# Side-chain substitutions at a nanobody interface with a Halobacteriales regulator

The nanobody covers a mostly helical surface of its target, a bacterial sensory transduction regulator from Halobacteriales. Small and hydrophobic side chains form the middle of this patch, and charged ones line its rim.

Target sequence: MANEDAELGHDMLSDEARERLRIIARTAVGDSLRSVTYFTRTDFEQVYLRSDLERDADLSSFIGAEWQSFQLTQDTYGASELGDYQYTIRAFENGYLLRVTTDREGVFITTDGLTMTDVESCASALEETLENWREGNLGEPEDE

Starting nanobody: EVQLVESGGGLVQAGGSLRLSCVASGITISNNRMAWYRQPPGNERDWVATIFGDRTRYADSVKGRFTVSRDNAKNTLYLQMNSLEPEDTATYYCWDFKSEIWGQGTLVTVSS

Structure prediction before any mutation:
Amino acid sequence: MANEDAELGHDMLSDEARERLRIIARTAVGDSLRSVTYFTRTDFEQVYLRSDLERDADLSSFIGAEWQSFQLTQDTYGASELGDYQYTIRAFENGYLLRVTTDREGVFITTDGLTMTDVESCASALEETLENWREGNLGEPEDE
Amino acid sequence: EVQLVESGGGLVQAGGSLRLSCVASGITISNNRMAWYRQPPGNERDWVATIFGDRTRYADSVKGRFTVSRDNAKNTLYLQMNSLEPEDTATYYCWDFKSEIWGQGTLVTVSS
Repeated sequence: MANEDAELGHDMLSDEARERLRIIARTAVGDSLRSVTYFTRTDFEQVYLRSDLERDADLSSFIGAEWQSFQLTQDTYGASELGDYQYTIRAFENGYLLRVTTDREGVFITTDGLTMTDVESCASALEETLENWREGNLGEPEDE
Repeated sequence: EVQLVESGGGLVQAGGSLRLSCVASGITISNNRMAWYRQPPGNERDWVATIFGDRTRYADSVKGRFTVSRDNAKNTLYLQMNSLEPEDTATYYCWDFKSEIWGQGTLVTVSS
């Protein structure tokens, strides 16, 4: 059972965490933002989908491919002179995918357009967010 | 402590103008990526505009009518809103990308 529920996504994140991911992405790429998806090794949640688009039925298999790509990159370049992994960009005919992945979780966004300035700020903010969640810090102004 | 305080909201007739301010303290905003969001009554927050350095980006719904700018000496972000329509009625928030801090919001009501 490849999680037919995984096609619909599950409530893995608090409302506050979902909003943070949406705000980071929307602020960075504006109306070019198509989708935002949070994932772990076993599950995912799509926290944003632009109203003119439909959820891709293959989303769970895409996430599997993203983990394989990350693992291959780490196996190949993990000790290289380039340093530690930061983010992945994929370019397609109709858009872009930006992915930030740690050893246990990740976020990817899809966009109509993407500049390197957008990438640098968005990826950095997403990485910091995932690191804060791993350390038990949410970093939210109202998280008392 | 980092704080953002919005002001300048109020009641305005359709076709009118307002300028919103967001004064930052505890951080220097001169090169930060910052944004204006708005929350219409009963709806979710929606992105309005982003500024990063000298670059600006706007939601399609406000392009040509709204202008975001920054005064580094006053550590203040502005949103100039022209040709206002009833659909612009919302509480407007500024947000700092780096600190991830929201302001408290300022209400704009546009009457027909």

Residues are numbered sequentially along each chain, without an antibody numbering scheme. One target helix presents I23, I24, T27 and A28, flanked by R20 and R26 and followed by a loop containing D31. A second helical stretch contributes T117, D118, S121, A125 and E128.

All complexes described here are computer models, and the binding outcomes are predictions drawn from them rather than measurements. Each variant is compared with the working design, the best one found up to that point.

## 1. F52->W

Binder F52, in CDR2, rests against target T117. Enlarging it to tryptophan is predicted to be harmless, though without benefit. W52 only grazes T117 and D118, so the bigger ring apparently finds nothing more to bury. F52 stays.

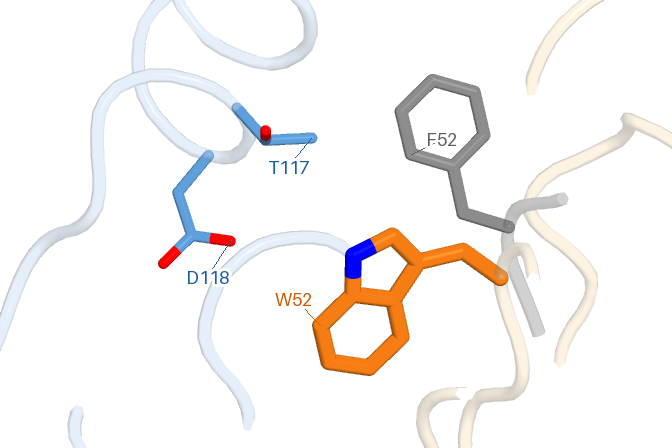
F52->W beside target T117 and D118, with the old side chain gray, the new one orange and target residues blue, as in all the close-ups. Here and below, any dashes link polar atoms that lie close in one sampled model; the description keeps to bonds found in a majority of the models.

## 2. W95->I

In CDR3, binder W95 lies across target I23, I24 and T27. Isoleucine here is predicted to be harmful. It keeps only a light touch on I23, and binder R33 loses its hydrogen bond to the target's A28 backbone. Hydrophobicity alone seems insufficient without the reach of the broad indole ring. W95 is retained.

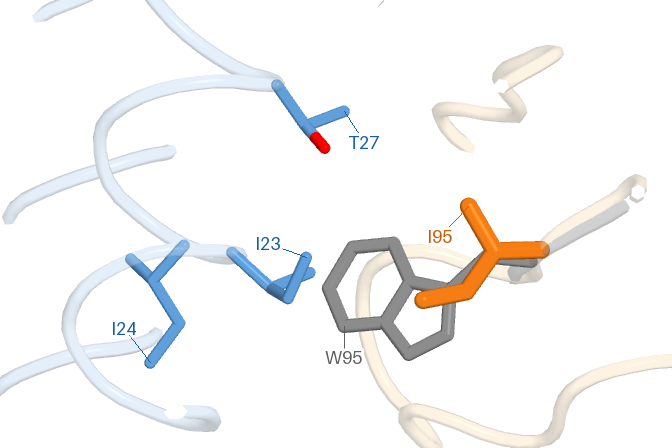
W95->I with target I23, I24 and T27.

## 3. I101->L

Binder I101, also in CDR3, has no lasting contact with the target. The prediction for leucine is neutral. L101 likewise stays clear, which probably explains the indifference, although binder R57 slips off target V29. The working design is unchanged.

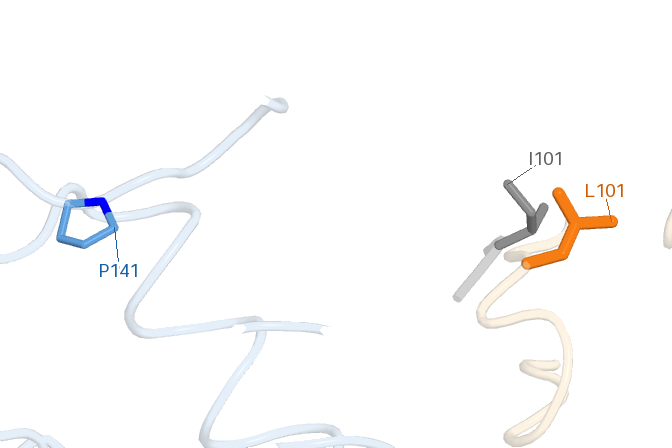
I101->L with target P141.

## 4. T50->G and W95->R

Binder T50, in CDR2, hydrogen-bonds to the backbone of target T27, while W95 covers I23, I24 and T27. Together, the substitutions are predicted to be severely harmful, and no reliable binding pose emerges. Glycine has no hydroxyl, and arginine would bring charge onto a largely nonpolar patch near target R20. Either could be responsible, and neither is kept.

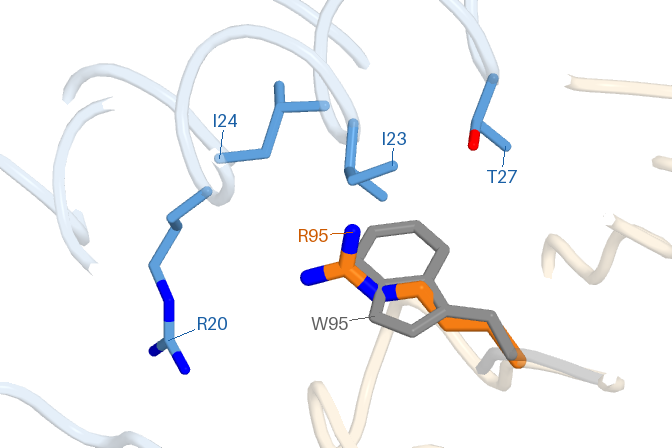
W95->R laid onto the working design's pose, with target R20, I23, I24 and T27.

## 5. A35->D and T50->S

Both binder residues meet target T27, A35 of CDR1 through its methyl group and T50 through a hydrogen bond. This variant is predicted to do great harm, and its placement on the target is uncertain. Since serine preserves a hydroxyl, burying a charge at position 35 is the likelier cause, though the effects are not separated. Both are discarded.

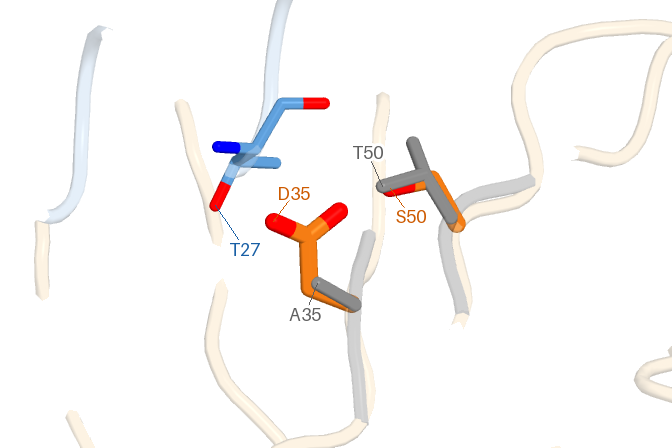
T50->S and A35->D laid onto the working design's pose, with target T27.

## 6. R33->L and R57->P

Each binder arginine forms a salt bridge with target D118 and a hydrogen bond to the A28 backbone. R33, in CDR1, also contacts T27 and A28 and hydrogen-bonds to S121, while R57, in CDR2, leans on V29. Replacing both is predicted to be very harmful, leaving no dependable model of the complex. Neither replacement can supply these polar interactions, and proline may also distort CDR2. Both arginines remain.

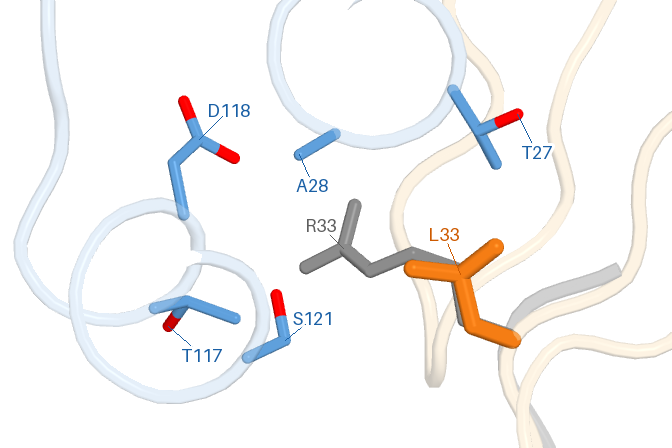
R33->L laid onto the working design's pose, with target T27, A28, T117, D118 and S121.

## 7. A35->Y and I101->F

Binder A35 sits against target T27, whereas I101 makes no consistent contact. The two aromatic replacements are predicted to be strongly harmful, with no trustworthy pose. A tyrosine crowding the space that alanine occupies against the helix is a plausible cause, but F101 may contribute. The variant is set aside.

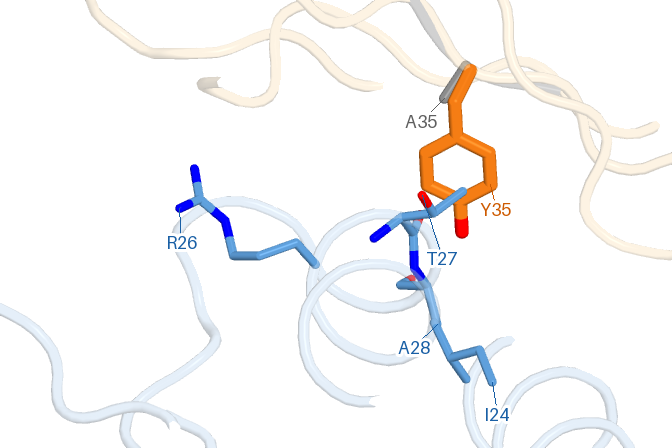
A35->Y laid onto the working design's pose, with target I24, R26, T27 and A28.

## 8. T50->Q

This variant changes only binder T50, the hydrogen-bond partner of the target's T27 backbone. Glutamine is predicted to be harmful. Q50 merely brushes T27 and A28 without forming that bond, and binder R57 leaves target V29. Its polar group probably extends too far for a gap that suits threonine, so T50 is kept.

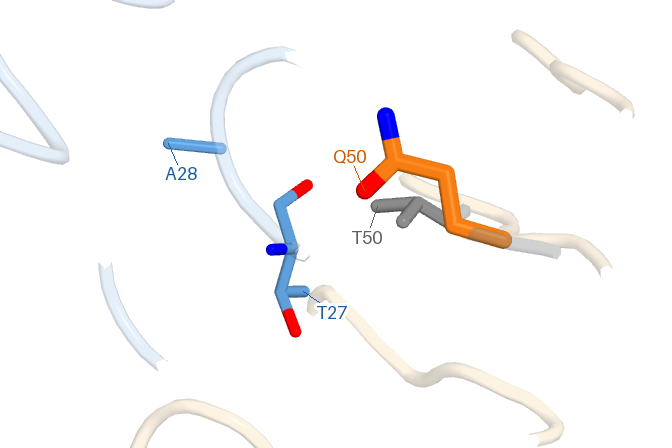
T50->Q with target T27 and A28.

## 9. R57->K and S99->N

Binder R57 engages target A28, V29 and D118, while S99 in CDR3 has no persistent partner. The pair is predicted to be harmless but no improvement. K57 retains just the D118 salt bridge, N99 stays clear of the target, and binder R33 loses its bond to A28. The lost contacts thus appear dispensable. Neither substitution is adopted.

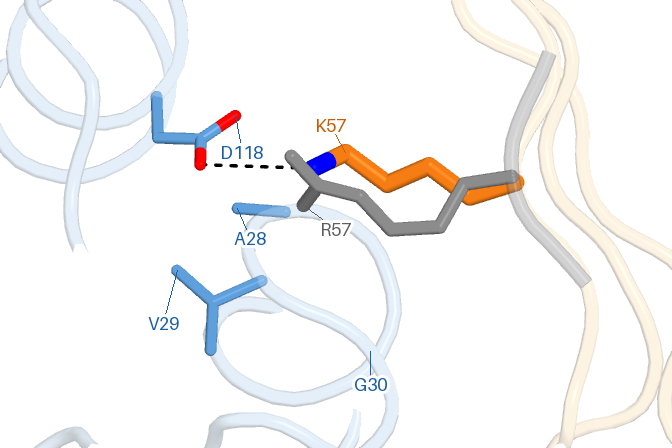
R57->K with target A28, V29, G30 and D118.

## 10. A59->H

Binder A59, in CDR2, just reaches target D31. Histidine makes no appreciable difference to the prediction. It fits more closely against D31, but the salt bridge between binder D46 and target R26 disappears, perhaps offsetting the gain. A59 stays.

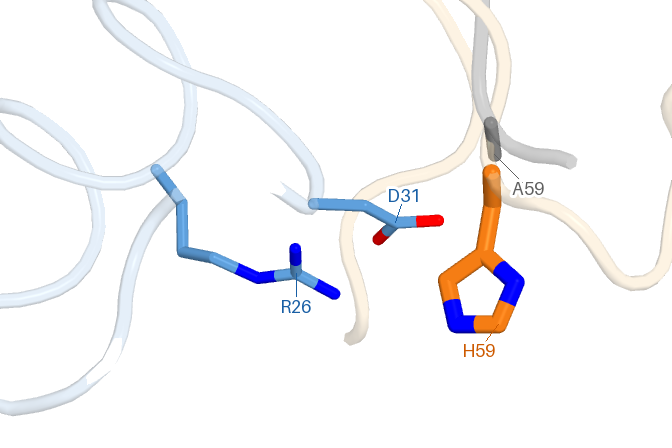
A59->H with target R26 and D31.

## 11. S99->G and E100->Q

Binder S99 has no stable contact, while its neighbor E100 pairs with target R20 but also lies near the negatively charged E128. The combination is predicted to be helpful and becomes the working design. Q100 hydrogen-bonds to R20 and lies against it, while G99 stays out of contact. The gain comes despite losing the bonds from binder R33 to target A28 and binder D46 to target R26. A neutral amide plausibly holds R20 without repelling E128, although glycine may also ease the loop's turn.

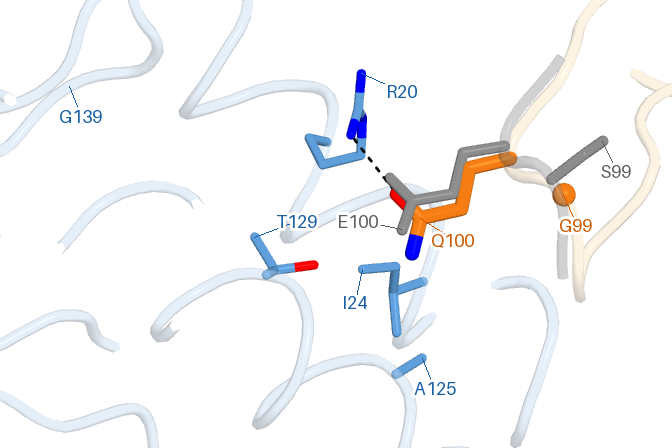
E100->Q and S99->G with target R20, I24, A125, T129 and G139.

## 12. R57->N and Y58->D

Binder R57 still bonds to the target's A28 backbone and D118, and Y58 skims target D31. Changing both is predicted to be helpful, and both substitutions are carried forward. N57 only lightly meets V29 and G30, and D58 remains at the fringe of D31. These contacts do not explain the gain, which cannot be assigned to either substitution.

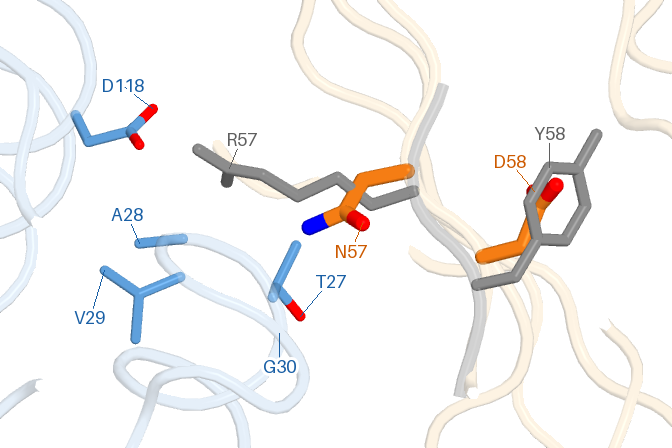
R57->N and Y58->D with target T27, A28, V29, G30 and D118.

## 13. D58->Y and Q100->N

Binder D58, marginally in contact with target D31, returns to tyrosine. Q100, which now lies against target R20 and I24 and hydrogen-bonds to R20, is shortened. A large harmful effect is predicted. N100 keeps R20 but loses I24, Y58 has no regular contact, and a backbone hydrogen bond between binder R45 and target R22 is lost. Shorter reach at position 100 may matter, but these modest changes hardly account for so large a decline. D58 and Q100 remain.

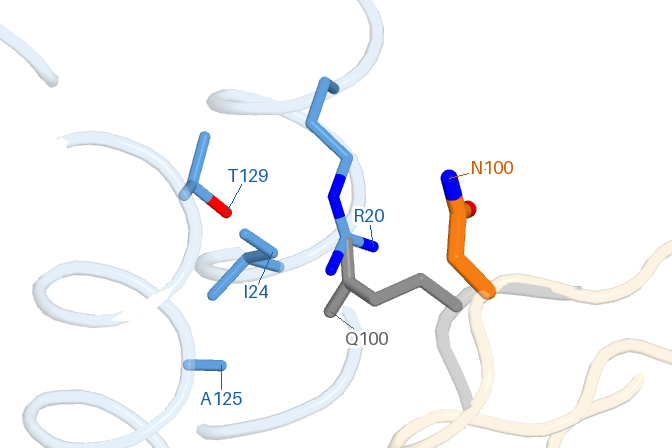
Q100->N with target R20, I24, A125 and T129.

## 14. R55->I and F97->Y

In the working design, binder R55 of CDR2 forms a salt bridge with target D118. F97 of CDR3 spans both helices, touching target I24, T27, A28, S121 and A125. This pair is predicted to be harmful and is not kept. I55 loses touch with the target, Y97 trades the A28 contact for a hydrogen bond to the I24 backbone, and binder R45 again loses its bond to target R22. The missing salt bridge, a hydroxyl in a snug hollow, or both could be the cause.

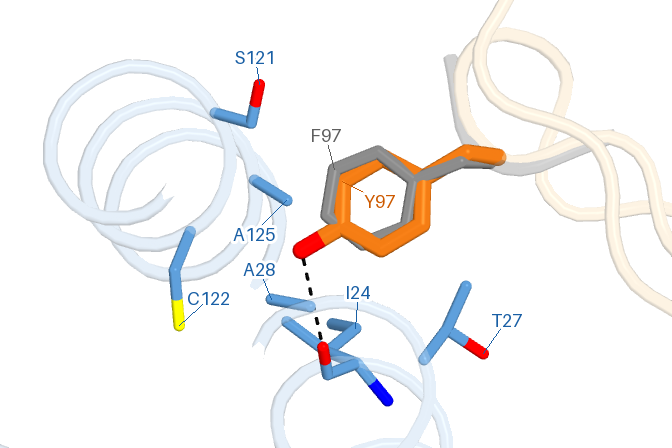
F97->Y with target I24, T27, A28, S121, C122 and A125.

## 15. F97->L

Here binder F97 alone changes, at its seat among target I24, T27, A28, S121 and A125. Leucine is predicted to be helpful and enters the working design. It keeps all these contacts except A28. Binder R33 gains a hydrogen bond to the target's T117 backbone and packing against S121, and binder W95 gains a hydrogen bond to target T27. The smaller side chain probably fills the hollow while letting its neighbors settle closer.

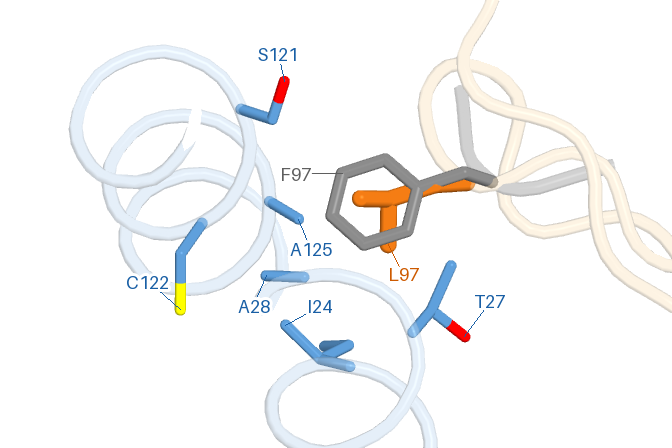
F97->L with target I24, T27, A28, S121, C122 and A125.

## The resulting design

The best design overall combines R57->N, Y58->D, F97->L, S99->G and E100->Q. Its interface is modeled with confidence, and its predicted binding is far better than that of the starting nanobody.

Final nanobody: EVQLVESGGGLVQAGGSLRLSCVASGITISNNRMAWYRQPPGNERDWVATIFGDRTNDADSVKGRFTVSRDNAKNTLYLQMNSLEPEDTATYYCWDLKGQIWGQGTLVTVSS

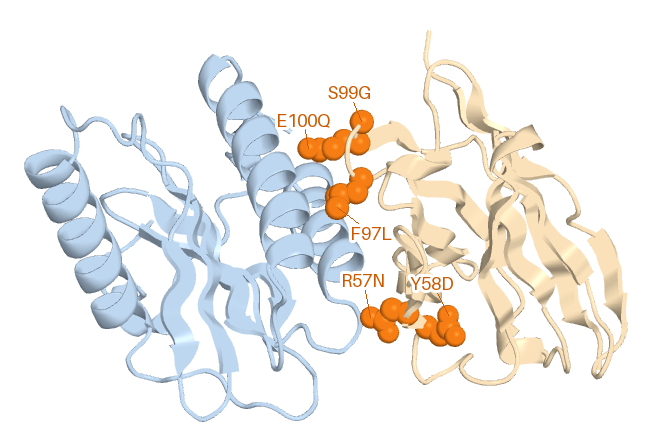
The final complex, with the target pale blue, the binder pale orange and side chains that differ from the start as orange spheres.

## What the target asks of a binder

The predictions favor close coverage of target I23, I24 and T27. On the binder, that means a broad aromatic at 95, a short hydrogen-bonding threonine at 50, and leucine in preference to phenylalanine at 97, between the helices. Framework Y37, W47 and W102 complete this cover in the models, though none was varied.

At the rim, the favored design sets binder R33 and R55 against target D118, and a neutral glutamine at 100 against target R20 and T129. Binder position 57 need not be positive. The evidence for these choices, and for D58 and G99, comes from paired substitutions and is less certain.

The predictions argue against shrinking binder W95 or lengthening T50 and, more tentatively, against charge or bulk at 35, charge at 95, and removing the arginines that face target D118. The single substitutions tried at binder positions 52, 59 and 101 bring no predicted advantage.